# A nanobody against the NAC domain of an Arabidopsis protein

The surface covered by this nanobody lies on the NAC domain of putative NAC domain-containing protein 61 from Arabidopsis thaliana. Strands and adjoining loops present a patch of valine, isoleucine, proline and phenylalanine, bordered by charged side chains and a helix. All structures and effects on binding described here are a prediction model's estimates, plausible but unmeasured.

Target sequence: LSVGFRFYPTEVELLTYYLRIQLGGGNATIHSLIPILDVFSVEPTQLPNLAGERCRGDAEQWIFFVPRQEREARGGRPSRTTGSGYWKATGSPGPVFSPDNRVIGVKKTMVFYTGKAPTGRKTKWKMNEYKAVETASVSTIPKSGSSRAFDR

Starting nanobody sequence: DVQLVESGGGLVQAGGSLRLSCAASGFTVRDYLMYWGRQAPGKGREWVSFITAGDDETAYASSVKGRFTISRDNAKNTLYLQMNNLKPEDTALYYCAKASYRYGKPLFSWGQGTQVTVSS

Folding the sequences together gives this model.
């Protein structure tokens, strides 16, 4: 990919194109754009340095495919706690619509808090978690404390 | 072959309750995002509620939140919608839907729907 080209996919593109390629096993090109990372297991401040080639530095968001945690695979709740804090959902999941107004996926927004739940201090770090209509996901983390993410 | 068959609709007075069922065959409901939609006479389709694949997270349109509950029974391969405190504006054809992808494009399957009519 050429220097200076921005990678800024829409929610529809993430769900219908990129996540579909990942479900089929992915490839090196896709993983260079959207790496696989358990974003819930690392500190948010580390995410910019772990992002894909097109998202590092100048990108307005950082995007990751998020593997399904073992606990989730067995029906349990995912861990969203790091060494410094935790991610907390800001509401119920909402639908992502296709252009013809059909549900193609699910979006959930989370905010990072420092400290121990429930008394942690709210930060500017946000994550948007997007789930495909099958059991797969990808995550995005915006540079200025907002993020989009796809859950796996 | 994918099939979705809704049942449980009918005529009910305002304030009443109904439980809709959607029997699925040809696929496993746990593996897909499943949702209920509705279409009132002369209006477009609107989303009512969904339940996510695998982890059973649920969500509701604002017009029904707190009154409707989506669930599924994976052993019976069946999706449900419990509707409480029904209002005349809930009158619509209710349908369940399965979303999936084929060759990178969304593919949707619907049942024929079950009519819910709420009298005042």
């Amino acid at each position: 990919l050429s220097v200076g080209f921005r990678f800024y996919p829409t929610e529809v593109e993430l769900l219908t194109y990129y996540l579909r390629i990942q479900l089929g096993g992915g490839n090196a090109t896709i993983h260079s754009l959207i790496p696989i990372l358990d974003v819930f297991s690392v500190e948010p401040t580390q995410l910019p340095n772990l992002a894909g080639e097109r998202c590092r530095g100048d990108a307005e968001q950082w995007i990751f495919f998020v593997p399904r945690q073992e606990r989730e695979a067995r029906g349990g709740r995912p861990s969203r706690t790091t060494g410094s804090g935790y991610w907390k959902a800001t509401g119920s999941p909402g639908p992502v619509f296709s252009p013809d107004n059909r549900v193609i996926g699910v979006k959930k927004t989370m905010v990072f808090y420092t400290g121990k739940a429930p008394t942690g201090r709210k930060t500017k770090w946000k994550m948007n978690e997007y789930k495909a209509v099958e059991t797969a996901s990808v995550s995005t983390i915006p540079k200025s404390g907002s993020s989009r993410a796809f859950d796996r | 072959d994918v099939q979705l068959v809704e049942s449980g609709g009918g005529l009910v007075q305002a304030g009443g309750s109904l439980r809709l069922s959607c029997a699925a065959s040809g696929f496993t409901v746990r593996d897909y995002l499943m949702y209920w939609g509705r279409q009132a006479p002369g209006k477009g389709r609107e989303w009512v509620s969904f339940i996510t694949a695998g982890d059973d997270e649920t969500a509701y349109a604002s017009s029904v939140k707190g009154r409707f509950t989506i669930s599924r029974d994976n052993a019976k391969n069946t999706l449900y919608l419990q509707m409480n405190n029904l209002k005349p504006e809930d009158t619509a054809l209710y349908y369940c839907a399965k979303a999936s992808y084929r060759y990178g494009k969304p593919l949707f399957s619907w049942g024929q729907g079950t009519q819910v009519t709420v009298s005042s």

Residues are numbered sequentially along each chain, without an antibody numbering scheme. The binder uses its three variable loops, CDR1, CDR2 and CDR3, and part of its framework. Each design is compared with the parent sequence, the best one found up to that point.

## The hydrophobic patch and its borders

Taken on its own, Leu33Glu in the binder's CDR1 is predicted to disfavor binding. Leu33 rests against target Val103 and Val133 and shares a backbone hydrogen bond with Val133. With glutamate, the model finds no reliable arrangement of the complex, probably because burying a carboxylate against valines is costly. Leucine stays.

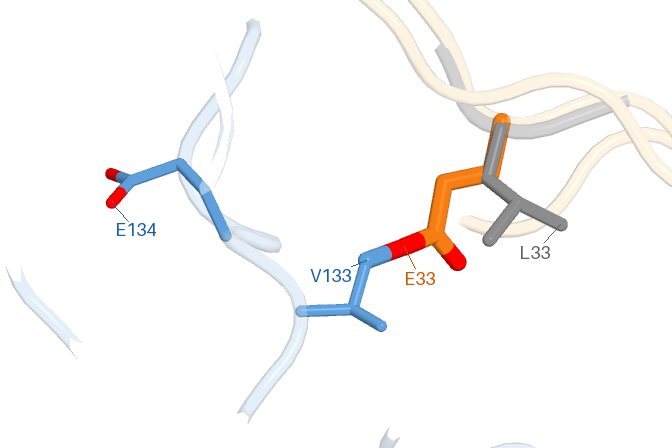
Leu33Glu near target Val133 and Glu134, with the old binder laid onto the new pose; close-ups show the old side chain gray, the new one orange and target residues blue. These views use one predicted model apiece and draw its polar contacts as dashes; the text counts only contacts that most of the models share.

If Asp31Phe in CDR1 and Ala99Ile in CDR3 are made together, the binder is expected to bind about equally well. Either residue at position 31 only grazes target Val133, Glu134 and Thr135. Ile99 keeps alanine's contact with target Val133 and adds Val103 and Ile104, but binder Leu33 loses target Val103 and binder Glu57 loses target Pro93. Gains and losses may cancel, and neither substitution is kept.

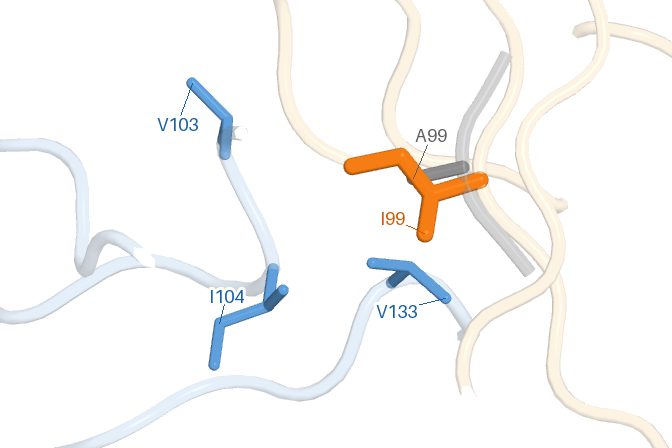
Ala99Ile beside target Val103, Ile104 and Val133.

If Glu57Trp in CDR2 is tested, it is predicted to come out behind the parent sequence. Glu57 lies against target Pro93 and forms salt bridges with Lys108 and Lys131. Tryptophan is bulky and cannot pair with their charges as a carboxylate does, which may be why this design cannot be placed with confidence. Glutamate is retained.

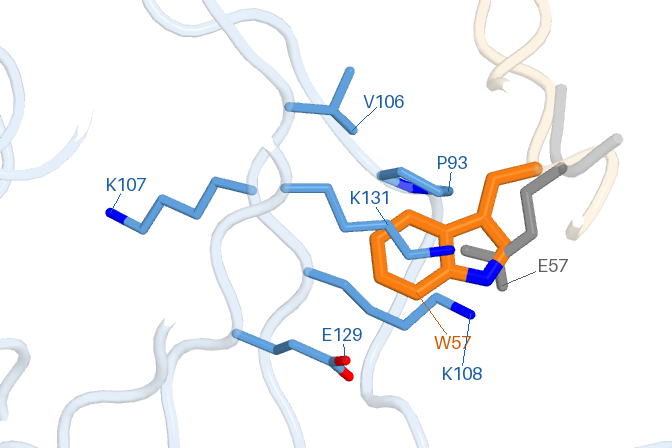
Glu57Trp among target Pro93, Val106, Lys108 and Lys131.

The model says Tyr101Leu in CDR3 leaves the strength of the interface about the same. Tyr101 contacts target Arg20 and Val133 and hydrogen bonds to the backbone of Ile104. Leucine instead meets Thr16, Arg20 and Ile104, and its backbone bonds to Arg20, while contacts around target Pro93 rearrange. Tyrosine's hydrogen bond thus seems replaceable, though the exchange is not adopted.

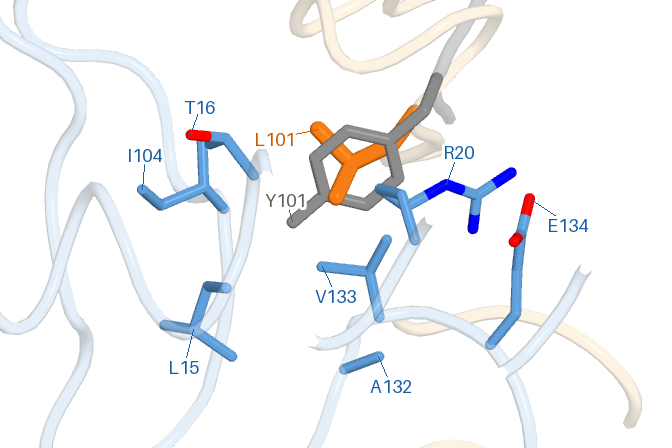
Tyr101Leu with target Thr16, Arg20, Ile104 and Val133.

According to the structural model, Tyr35Phe in CDR1 combined with Thr52Glu in CDR2 decreases binding. In the parent sequence, Tyr35 touches target Val103 and Thr52 touches target Val106. The new design has no dependable pose and is dropped. A charge beside Val106, close to the binder's own Asp55 and Glu57, could be unfavorable, but this design cannot separate the substitutions.

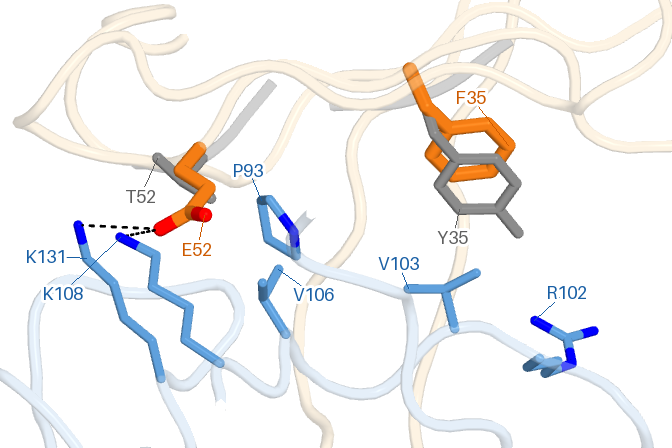
Thr52Glu and Tyr35Phe with target Pro93, Val103, Val106 and Lys131.

When Tyr101Phe is introduced, the modelled complex is tighter. Removing the hydroxyl gives up the hydrogen bond to target Ile104, but the ring now packs against Thr16 and Ile104 as well as Arg20 and Val133. Elsewhere, binder Ala59 gains target Pro93 and binder Trp47 loses target Val103. Since leucine only matches tyrosine, the site seems to prefer a side chain that is both aromatic and nonpolar. This design becomes the parent sequence.

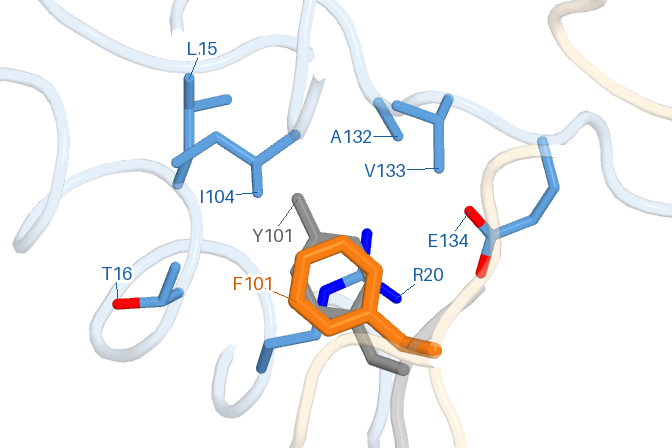
Tyr101Phe with target Thr16, Arg20, Ile104 and Val133.

## The lysine pair, the helix and the loop around target Val133

Taken on its own in this new background, Glu57Trp appears in the prediction to disfavor binding strongly. The substitution again removes the carboxylate that pairs with target Lys108 and Lys131, and again no trustworthy pose emerges. Phe101 apparently cannot compensate, and Glu57 remains.

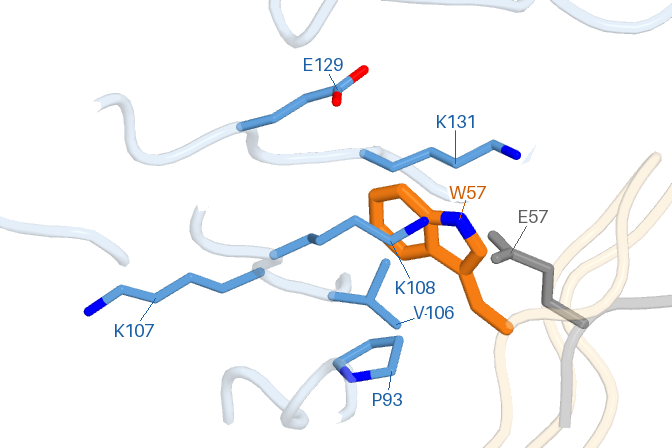
Glu57Trp with target Pro93, Lys108, Glu129 and Lys131.

If Thr52Ile is made, the binder is predicted to bind about as well as before. Threonine here only brushes target Val106, whereas isoleucine packs against it and Pro93. However, binder Asp31 loses its backbone hydrogen bond with target Thr135, binder Glu57 loses target Lys131, and binder Arg30 approaches the like charge of target Arg68. These changes may offset the added packing, and threonine stays.

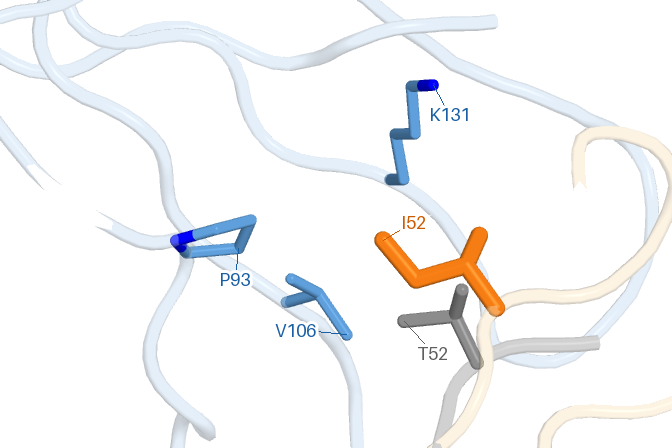
Thr52Ile beside target Pro93, Val106 and Lys131.

If Phe101Gly is tested, it is expected to fall far behind the parent sequence. Glycine has no side chain to replace the ring that spans target Thr16, Arg20, Ile104 and Val133, and the binder's position becomes uncertain. The ring appears to act as an anchor and is retained.

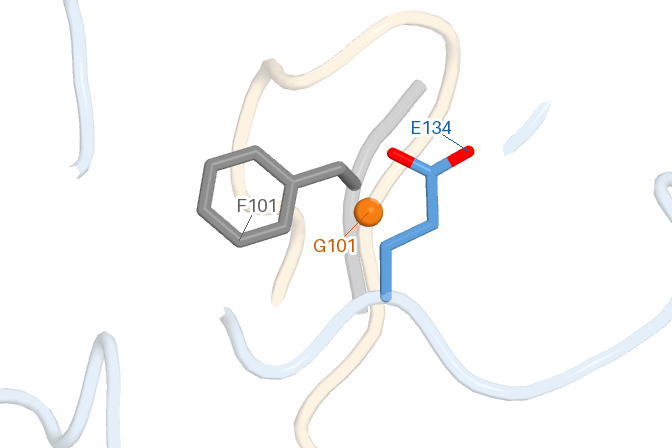
Phe101Gly near target Glu134, with the old binder laid onto the new pose.

The model says Tyr32His in CDR1 leaves binding essentially intact. Tyrosine leans on target Glu134, while the smaller histidine scarcely reaches it. Binder Leu33 gains target Val106 and the backbone of binder Phe101 bonds to Glu134, but binder Glu57 and Pro106 lose target Lys131 and Ile104, respectively. The tyrosine contact seems dispensable, yet histidine offers no advantage and is not kept.

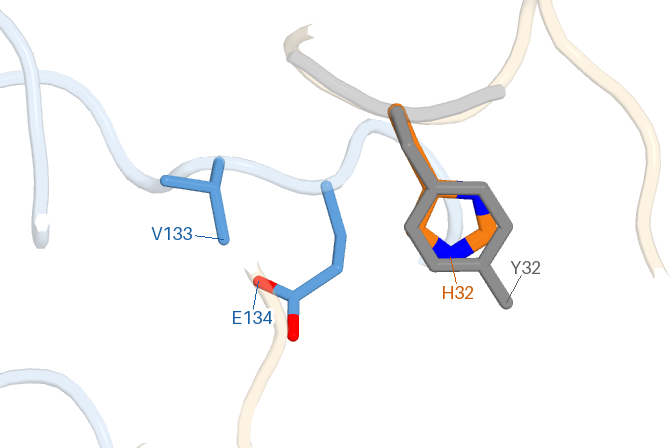
Tyr32His beside target Val133 and Glu134.

According to the structural model, Asp55Glu in CDR2 leaves binding largely unaffected. Either acid forms a salt bridge with target Lys131, although binder Glu57 loses its own bridge to that lysine in the new design. Binder Arg102 and Tyr103 pick up contacts with Asp151 and Arg152 at the end of the target chain, without net benefit. Conserved charge probably explains the tolerance, and the parent sequence stands.

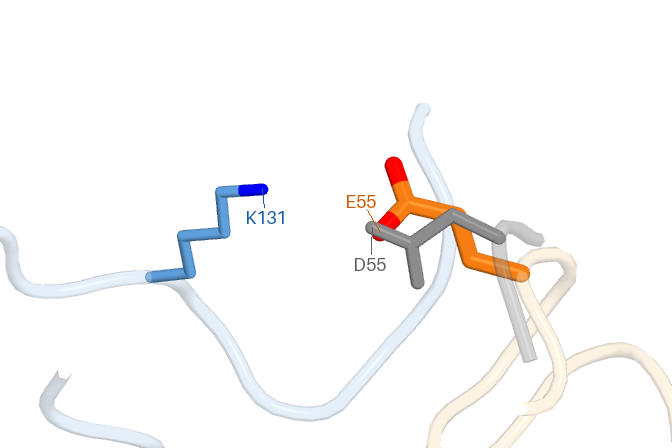
Asp55Glu beside target Lys131.

## The loop around target Arg102 and the wider interface

When Thr52Met in CDR2 and Phe108Asn in CDR3 are introduced together, the predicted complex is much tighter. Methionine reaches target Val106 and Lys131, where threonine hardly touches Val106. Asn108 preserves phenylalanine's contact with target Arg102 and adds a hydrogen bond to the backbone of Val103. The binder shifts, bringing its Ala99 against target Val103 and its Pro106 against target Arg102. Longer nonpolar reach and a well-placed amide may both help, but neither is isolated. Both enter the parent sequence.

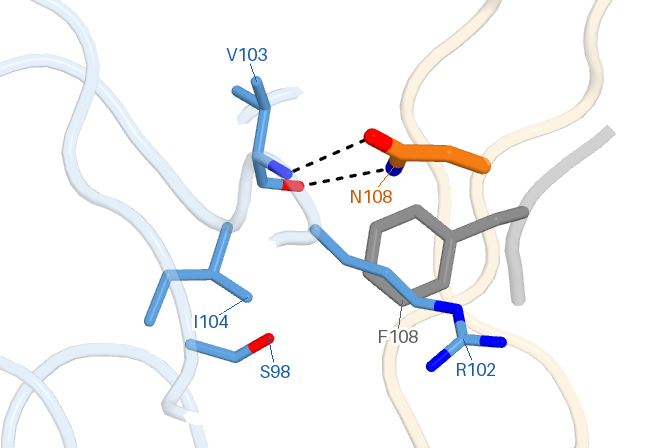
Phe108Asn with target Ser98, Arg102, Val103 and Ile104.

Taken as a pair, Phe101Tyr and Asn108Asp are predicted to disfavor binding strongly. The first returns a hydroxyl to the ring lying against target Ile104 and Val133. The second replaces the amide bonded to target Val103 with a carboxylate, which cannot donate a hydrogen bond. No credible pose results. The earlier comparison at position 101 suggests that tyrosine contributes, but the share due to aspartate is unknown. Both are discarded.

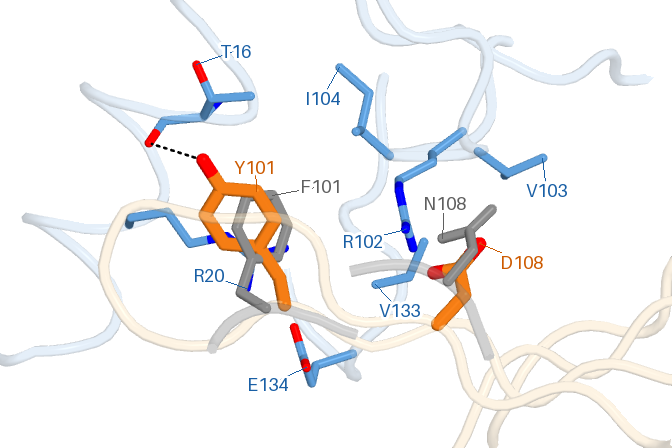
Phe101Tyr and Asn108Asp with target Arg20, Arg102, Val103, Ile104 and Val133.

If Arg30Asn in CDR1 and Ser100Arg in CDR3 are made, the binder is expected to bind far worse. Arg30 only skims target Thr135, as Ser100 does Val133 and Glu134, so lost contacts do not explain why the model cannot settle on a complex. A large arginine might crowd the loop next to binder Phe101, although either substitution could be responsible. Neither is carried forward.

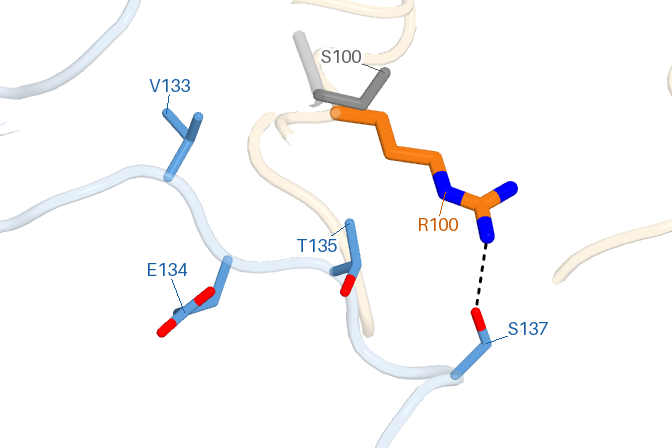
Ser100Arg near target Val133, Glu134, Thr135 and Ser137.

If Tyr35Phe is tested alone, it is predicted to come out level with the parent sequence. Both rings rest on target Val103, so the hydroxyl seems unnecessary. This points toward Thr52Glu as the liability in the earlier pairing, with the caution that the background has since changed. Tyrosine stays.

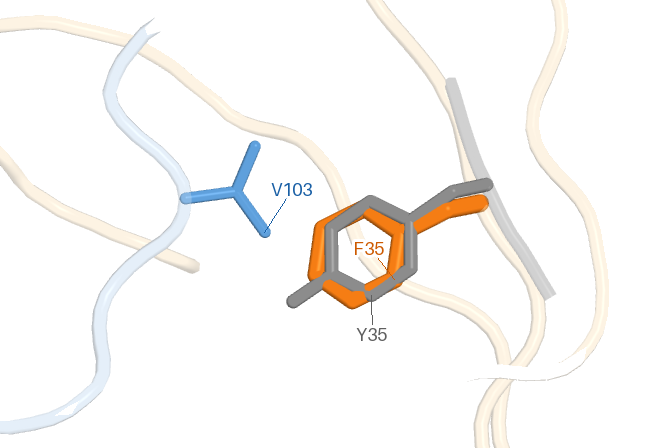
Tyr35Phe beside target Val103.

The model says Phe101Gly greatly weakens the interface in this parent sequence too. The ring's packing disappears, and glycine makes only a backbone hydrogen bond to target Arg20. The binder shifts and finds some new contacts, but its Tyr32 leaves target Glu134, its Phe50 leaves target Pro93, and its Leu33 loses the backbone bond with target Val133. Phenylalanine, which is retained, probably helps hold the whole binder in register.

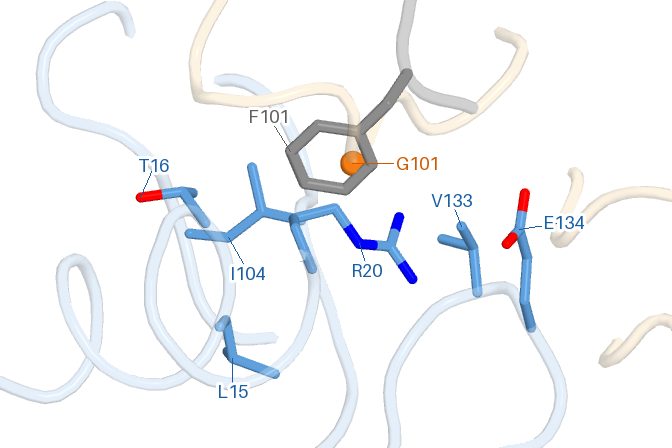
Phe101Gly with target Thr16, Arg20, Ile104 and Val133.

## The rim of the interface

According to the structural model, Leu107Lys in CDR3 slightly increases binding. Both side chains make only glancing contact with target Arg102, so the contacts do not account for the small gain. Lysine may simply suit a position at the edge of the interface. It joins the parent sequence.

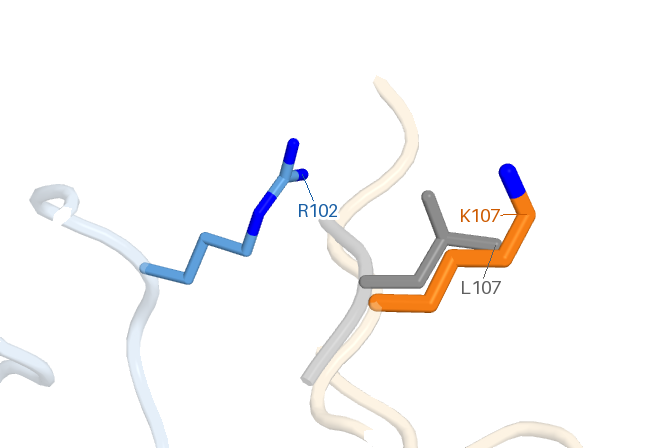
Leu107Lys near target Arg102.

When Ala53Arg in CDR2 and Gly104Phe in CDR3 are introduced, the computed complex is weaker. Arg53 keeps alanine's contact with target Glu134 and bonds to its backbone, but also comes close to target Arg68. Phe104 packs against target Tyr17, Arg20 and Ile21, where glycine barely reaches Thr16. Repulsion between the arginines or the loss of glycine's flexibility could outweigh the added contacts. Neither substitution is kept.

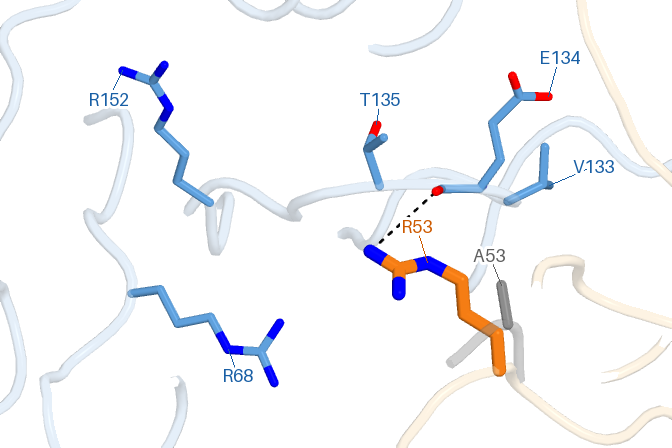
Ala53Arg with target Arg68, Val133, Glu134 and Thr135.

## The interface as a whole

The best design carries Thr52Met, Tyr101Phe, Leu107Lys and Phe108Asn. It is predicted to bind far better than the starting nanobody, with moderate confidence in the modelled interface.

Final nanobody sequence: DVQLVESGGGLVQAGGSLRLSCAASGFTVRDYLMYWGRQAPGKGREWVSFIMAGDDETAYASSVKGRFTISRDNAKNTLYLQMNNLKPEDTALYYCAKASFRYGKPKNSWGQGTQVTVSS

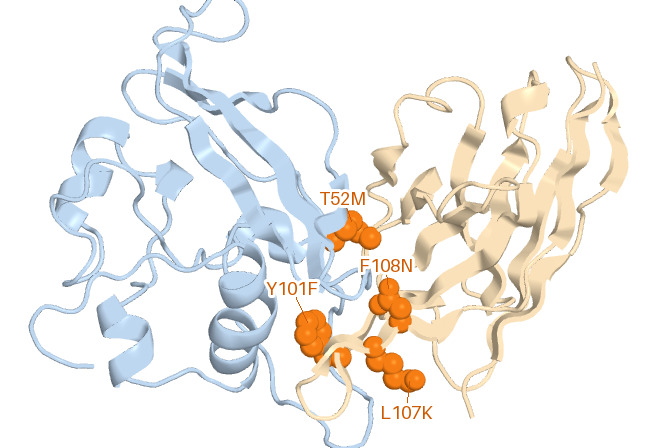
The final complex, with the target pale blue, the binder pale orange and side chains that differ from the start as orange spheres.

The predictions favor a nonpolar aromatic ring at binder position 101, between the target's helix and its Ile104 and Val133. They favor keeping Leu33 against target Val133 and an acid at position 57 facing target Lys108 and Lys131, although the bridge to Lys131 can be lost with little apparent cost. Methionine at 52 and asparagine at 108 are favored as a pair, one covering target Val106 and the other bonding to the backbone of target Val103. Binder Trp47 and Phe50, never varied, cover the strand around target Pro95. Positions 32, 35 and 55 tolerate the similar residues tried, and lysine at 107 helps slightly.

The predictions argue against glycine at binder position 101, glutamate at 33 and tryptophan at 57. Less certainly, because they appear only in pairs, acids at 52 or 108 and arginines at 53 or 100 are also suspect. Extra bulk alone brings no reliable gain on this surface, where the favored designs keep nonpolar side chains on the hydrophobic patch and give polar groups a complementary partner.